# An antibody against a methionine loop in ester cyclase

A loop methionine sat at the heart of this site on an ester cyclase from Bacteroidota, surrounded by hydrophobic side chains and a few acidic ones. The binder was an antibody Fv, made of a heavy and a light variable domain.

Target sequence: MIAIDSKKFVQEYFDAISGKPKTPALLGEYISDAELIEHIMVFENAFPNYDLLADDFICEDNKVVVRARAKGKHQGDLMGIAPTGMPIDLPFVIIYEISNEKISKGWLFYDSKVLMDQLGLGSSN

Starting antibody: VH: EVQLVQSGAEVKKPGESLKISCKGSGYSIYLSGVGWVRQMPGKGLEWMGMINAMLDWTYYSEKFKVQVTISADKSISTAYLQWSSLKASDTAMYYCARYGSTPEYYGDYWGQGTLVTVSS VL: DIVMTQTPLSLSVTPGQPASISCRSSQSLLDENGKNYLHWYLQKPGQSPQLLIYEASNRFSGVPDRFSGSGSGTDFTLKISRVEAEDVGVYYCMQSDKLPYTFGQGTKVEIK

Here is the predicted structure of the unmutated complex.
């Protein structure tokens, strides 16, 4: 029996959704963490079809750490912020825990100031 | 059921501090923005600012920028509006409103309002 | 800041008659996708504001079809085809196109 190759699974997940419309149904094929799905849908609304580009993988047991970038254009509402039309290229790190052949938990780390600066809005005024 | 529930009316004196709250129930403010709106007695609505708790980001209308502090505690789904030193001119009704992304409504839910009275 | 100007500021209407409220912005609220970031609210006496029309012309859920919004760019109109007693209150437009967001002055609607 094949233990799941966690790195290969996460690479397949990125390939499935990067640059494409993200839906709860598609995300649910890879993710069982409902909070992570909700977070992704907020970002998909704001940055339709955004790219996910993996730069580095660090794997141990059932955890995969990805150093990555999210690339898109602000063309939808972002939690009360009307679209600015600005491009983003946002570095982030996410830790995935894989269990039952799905991403069962994700811990996302990024600098929201970098995001807001790229949108032309700057830090809190 | 989604609601925004604000803290109760306040009667204060000039120079006192105050922190009023807006709690989201039936949803978490983490995935939405919260706007604050002032209505002075007999006057119209004035947009004060907003907070986006996920982004740890606030924006203030210039009129209010140094007058108030907007903050949030996502662990209890609550936004706050705060004064360090109240003035009589701060007497007003204060509303919070939800700004959502999916769907993208600006004020689909409003709090019931918090009346703040500041008098000598 | 975008200045929102409502006219008239006060309106007295015979029950069953139409009403029309104008809102003009100091700059266009139309985005590159054809959306107008202009919204209409009603504040009934003693109540919080409630959303009526979003993005210039879309009725919010539960809003009667006698309310309609129109316009684009800088000129917007809210119409009530037949005013009812429950429609009394102050109507506001608000733009959410550019921060800081801004309201119009309000239009008080009364029954005469």
């Amino acid at each position: 029996m094949i233990a799941i190759d966690s790195k290969k699974f996460v690479q397949e997940y990125f390939d499935a959704i990067s640059g494409k419309p993200k839906t709860p149904a598609l995300l649910g094929e890879y993710i069982s963490d409902a909070e992570l799905i909700e977070h992704i849908m907020v970002f998909e609304n704001a940055f339709p079809n955004y790219d996910l580009l993996a730069d580095d993988f660090i794997c141990e047991d059932n955890k995969v750490v990805v150093r990555a970038r999210a690339k898109g254009k602000h063309q939808g509402d972002l939690m009360g912020i009307a679209p600015t039309g600005m491009p983003i290229d946002l570095p982030f790190v996410i830790i995935y825990e894989i269990s039952n052949e799905k991403i069962s938990k994700g811990w996302l780390f990024y600098d929201s100031k970098v995001l807001m600066d790229q949108l032309g809005l700057g830090s809190s005024n | 059921e989604v609601q925004l529930v604000q803290s109760g009316a306040e009667v204060k004196k000039p120079g006192e501090s105050l922190k009023i709250s807006c709690k989201g129930s039936g949803y978490s403010i983490y995935l939405s923005g919260v706007g604050w709106v002032r209505q002075m007695p007999g006057k119209g609505l004035e947009w004060m600012g907003m907070i986006n708790a996920m982004l740890d980001w606030t924006y203030y209308s210039e009129k209010f920028k140094v007058q108030v502090t907007i903050s949030a505690d996502k662990s209890i789904s609550t936004a706050y509006l705060q004064w360090s030193s109240l003035k009589a001119s701060d007497t007003a009704m204060y509303y919070c409103a939800r700004y959502g992304s999916t769907p993208e409504y600006y004020g689909d839910y409003w709090g019931q309002g918090t009346l703040v009275t500041v008098s000598s | 800041d975008i200045v929102m100007t409502q006219t008239p500021l006060s309106l007295s209407v015979t029950p069953g008659q139409p009403a029309s409220i104008s809102c003009r912005s100091s700059q266009s609220l139309l985005d590159e996708n054809g959306k107008n970031y202009l919204h209409w609210y009603l504040q009934k006496p003693g109540q919080s504001p409630q959303l009526l029309i979003y993005e210039a012309s879309n009725r919010f859920s539960g809003v009667p079809d006698r309310f309609s919004g129109s316009g684009s760019g800088t000129d917007f109109t809210l119409k009530i085809s037949r005013v009812e007693a429950e429609d009394v209150g102050v109507y506001y437009c608000m733009q959410s196109d550019k921060l800081p967001y801004t309201f119009g002055q309000g239009t008080k609607v009364e029954i005469k």

Numbering runs sequentially along each chain rather than following an antibody scheme, and the methionine is target M79. All structures and binding outcomes here were estimated by computation, and none was measured. In each round, a script altered the best design so far, called the reference.

## Heavy CDR3 and the edge of heavy CDR2

Round 1 introduced heavy Y106L, and predicted binding improved. This CDR3 tyrosine had hydrogen-bonded to target D77 and rested against target G80, whereas leucine only grazed them. Heavy E104 also lost its bond to the target D77 backbone. These losses did not explain the gain, but the change was carried forward.

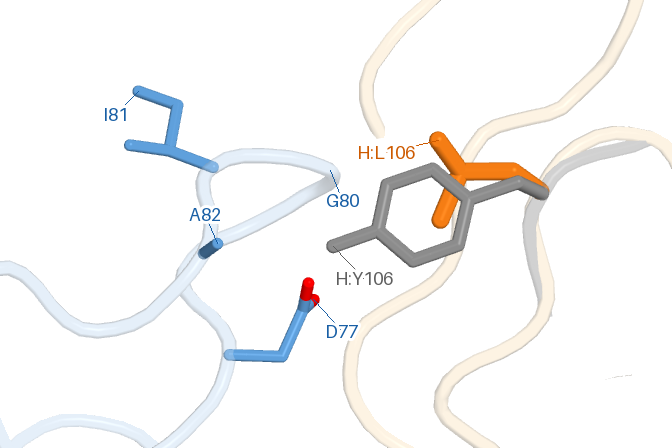
Heavy Y106L near target D77 and G80, with the old side chain in gray, the new one in orange and target residues in blue. The close-ups each come from a single predicted structure, whose polar contacts are dashed; a bond that most other predictions lack is treated as absent in the text.

In round 2, heavy Y59Q reduced predicted binding and was dropped. The CDR2 tyrosine had lain against N125 at the target's C-terminus, while glutamine merely brushed target S124. Heavy Y60 and K65 also lost contacts with target N125. Light N33 gained a bond to the target Q75 backbone, apparently too little to offset a looser hold on the tail.

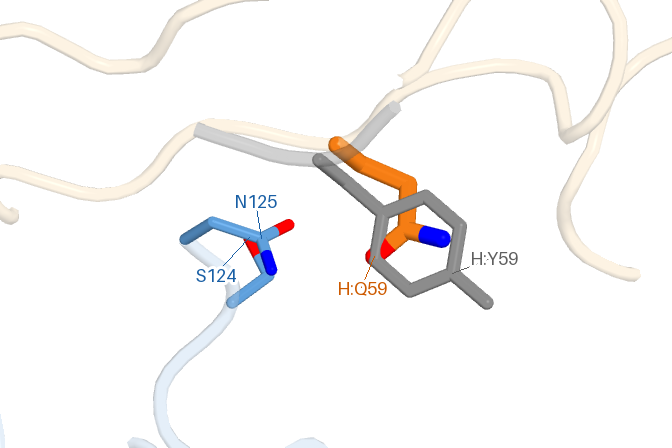
Heavy Y59Q beside target S124 and N125.

Heavy S101T/E104T, in round 3, reduced predicted binding too. Heavy S101 had bonded to target N45 and the target M79 backbone, but its replacement found no lasting contact. At heavy 104, threonine stayed against target D77 without the glutamate's bond to target N45. The lost hydrogen bonds may have mattered, though the pair could not show which change was responsible. Neither was kept.

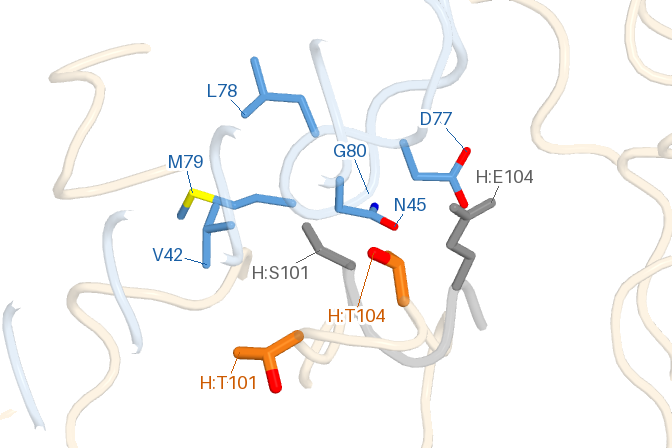
Heavy S101T/E104T with target N45, D77 and M79.

## Heavy CDR2 and light CDR1 along the loop

Round 4 tried heavy N52W, which left predicted binding essentially unchanged. Asparagine had touched target M79; tryptophan also reached target I81 and bonded to the M79 backbone. Meanwhile, heavy W57 and T58 lost bonds to the target's tail, and heavy M50 left target G80. The large ring may have cost its neighbors as much as it gained, and the reference stood.

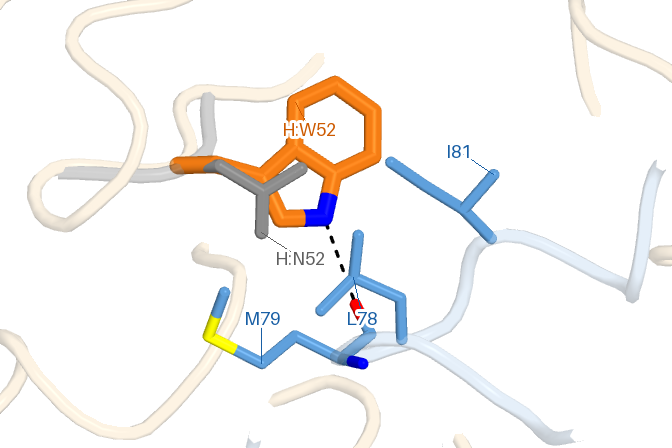
Heavy N52W next to target L78, M79 and I81.

With heavy W57F in round 5, predicted binding was reduced. Phenylalanine preserved the packing against target I81 and M116 and added target L121, but it lacked the ring NH with which tryptophan could bond to the target G122 backbone. That loss was a plausible cause, although contacts shifted elsewhere as well. Tryptophan stayed.

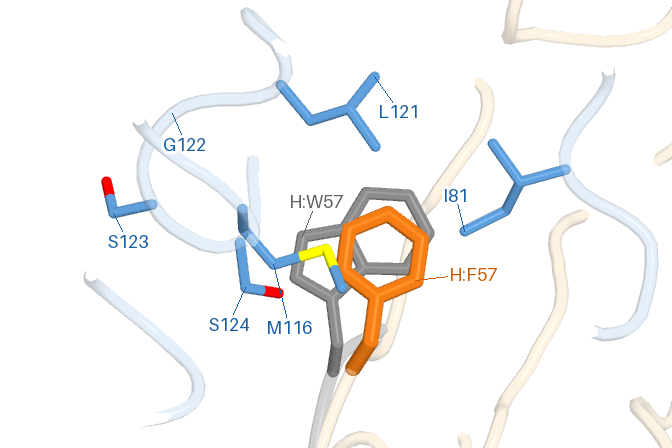
Heavy W57F among target I81, M116, L121 and G122.

Round 6 combined heavy N52L with light Y37L, and predicted binding improved. Heavy L52 lay against both target M79 and I81, where asparagine had reached only M79. Light L37 retained target A82 but gave up P83, which light E32 picked up. Heavy L55 also gained contacts with target Y110 and L115.

Leucine at heavy 52 plausibly matched the loop's greasy side chains without the disturbance seen with tryptophan, but neither change was tested alone. Both entered the reference.

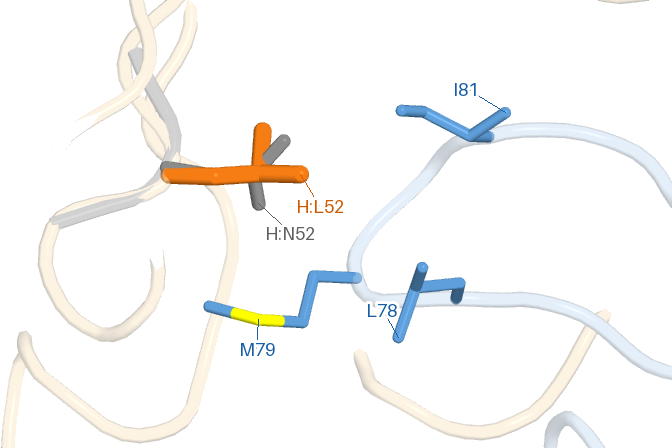
Heavy N52L facing target L78, M79 and I81.

## Small side chains around the loop

Heavy S32V, in round 7, left predicted binding about the same. Serine and valine alike made only glancing contact with target M79 from CDR1, so the added hydrophobic surface probably had little to cover. Heavy L106 settled against target G80, but the change was not retained.

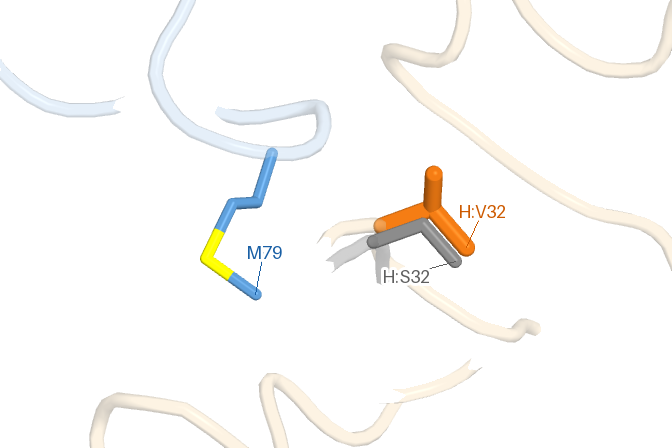
Heavy S32V near target M79.

In round 8, heavy G33Y sharply reduced predicted binding and was rejected. Glycine had sat just within reach of target M79. The variant yielded no reliable model of the complex, so its contacts were unknown. A reasonable guess was that a large ring could not fit so close to the loop.

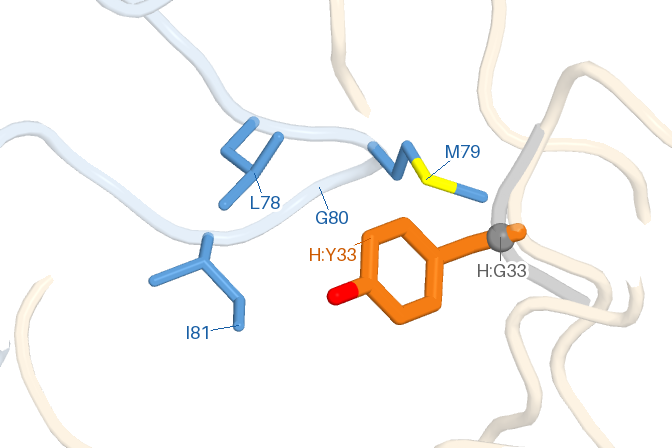
Heavy G33Y laid onto the earlier design's pose, with target L78, M79, G80 and I81.

Round 9 revisited heavy S101T by itself, and predicted binding was effectively unchanged. Serine's backbone had bonded to target N45, while threonine held no consistent contact, suggesting that this bond was dispensable. That cast suspicion on heavy E104T, or the combination, in round 3, although the reference had changed since then. Serine remained.

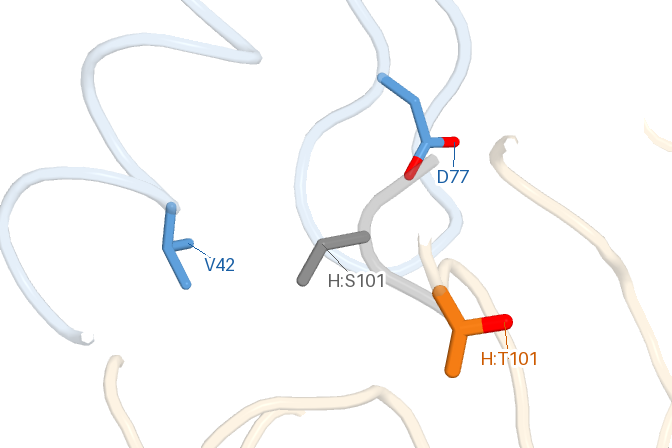
Heavy S101T with target V42 and D77.

## Heavy CDR1 and the target helix

Round 10 brought heavy L31F and improved predicted binding. Leucine had leaned on target E38 alone, whereas phenylalanine spread across target E35, E38, H39 and V42. Heavy L55 also traded target Y110 for F43. The broad ring probably suited this helix because it could cover successive turns, including the nonpolar stems of the glutamates. This design became the reference.

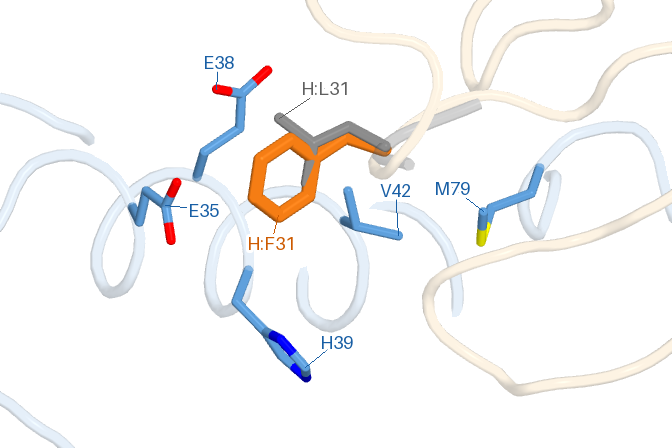
Heavy L31F against target E35, E38, H39 and V42.

## The loop and its flanks

Pairing heavy G33A with light L37H in round 11 left predicted binding roughly unchanged. Alanine made fuller contact with target M79 than glycine had, and histidine took over leucine's place against target A82. Elsewhere, heavy M54 gained a bond to target Y110, but heavy K65 lost target N125 and heavy E104 came close to the similarly charged target D77. Gains and losses may have balanced, and neither change was adopted.

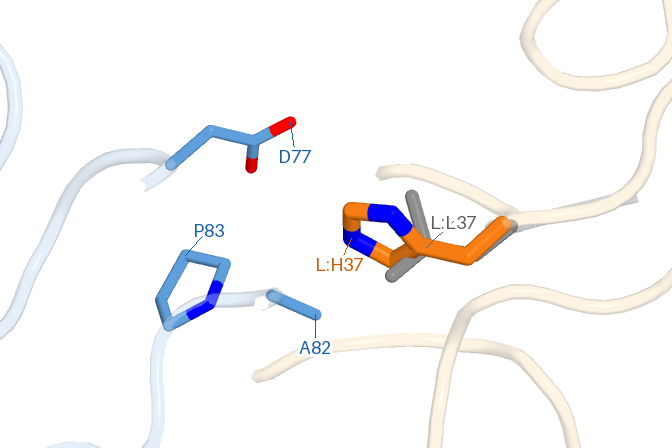
Light L37H near target D77, A82 and P83.

Round 12, heavy Y99E/S101T, also made no appreciable difference to predicted binding. Glutamate, like tyrosine, only skimmed target M79 and G80. At heavy 101, the packing and backbone hydrogen bond moved from target N45 to D77, perhaps an even exchange. The reference was retained.

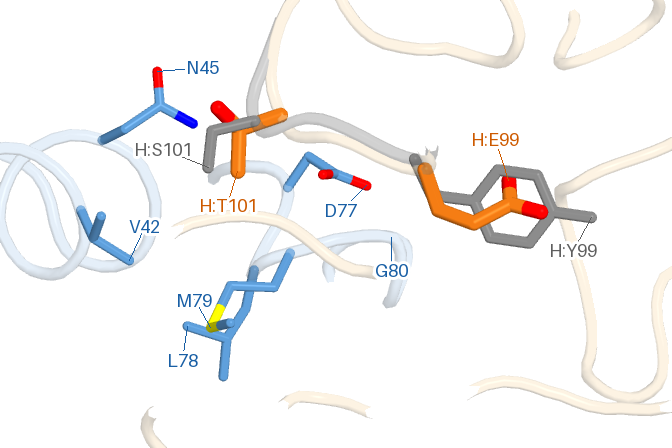
Heavy Y99E/S101T with target N45, D77, M79 and G80.

Round 13 isolated heavy Y99E, and predicted binding was again about unchanged. Both side chains stayed on the fringe of target M79 and G80, which may explain why a charge could replace a ring so quietly. The change was set aside.

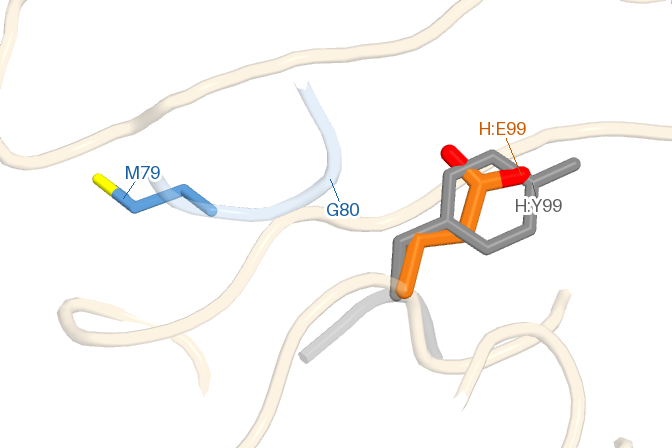
Heavy Y99E beside target M79 and G80.

With heavy F31N/G33L in round 14, predicted binding was greatly reduced. Asparagine replaced the ring's broad coverage of the helix with a hydrogen bond to target E38. Leucine pressed against target G80, where glycine had only brushed M79. Heavy M54 lost target F43, and heavy T58 and Y59 lost contacts with target N125. Poorer helix packing, crowding at the loop or both could have been responsible, and the pair was discarded.

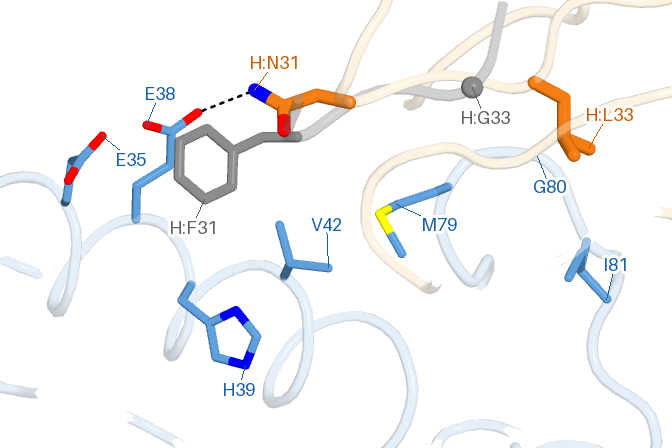
Heavy F31N/G33L with target E35, E38, H39, V42, M79 and G80.

## The whole interface

The best design was the reference from round 10, carrying heavy L31F/N52L/Y106L and light Y37L. Its predicted binding was greatly improved over the start, and its interface was modelled with confidence.

Final antibody: VH: EVQLVQSGAEVKKPGESLKISCKGSGYSIYFSGVGWVRQMPGKGLEWMGMILAMLDWTYYSEKFKVQVTISADKSISTAYLQWSSLKASDTAMYYCARYGSTPEYLGDYWGQGTLVTVSS VL: DIVMTQTPLSLSVTPGQPASISCRSSQSLLDENGKNLLHWYLQKPGQSPQLLIYEASNRFSGVPDRFSGSGSGTDFTLKISRVEAEDVGVYYCMQSDKLPYTFGQGTKVEIK

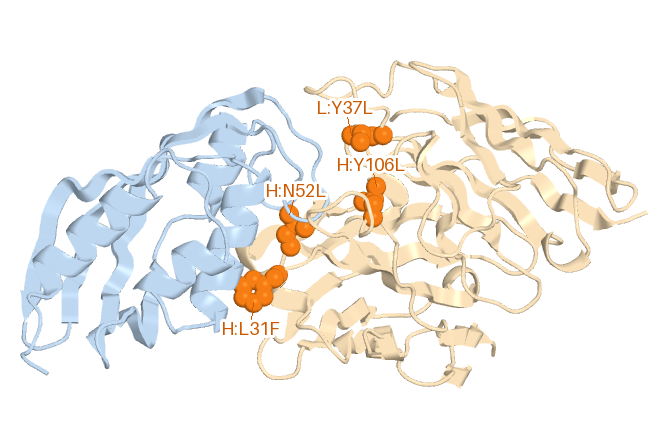
The final complex, with the target in pale blue, the antibody in pale orange and side chains that differ from the start as orange spheres.

The predictions favored a hydrophobic center supplied by heavy CDR2. Heavy L52, M54 and L55 surrounded target M79 and between them reached target F43 and I81, though L52 arrived together with light L37 and the other two were never varied. On the target helix, aromatic heavy F31 was preferred to leucine. Toward the target's tail, the models favored heavy W57, which combined packing with a hydrogen bond, and tyrosine over glutamine at heavy 59. Leucine beat tyrosine at heavy 106 for no evident reason, while heavy 32, 99 and 101 each tolerated the single change tried.

The predictions argued against bulk at heavy 33, where glycine served and alanine was tolerated within a pair, and against changing heavy S101 and E104 to threonine together. Overall, they favored snug nonpolar coverage of the target's loop and helix that left the contacts along its tail intact.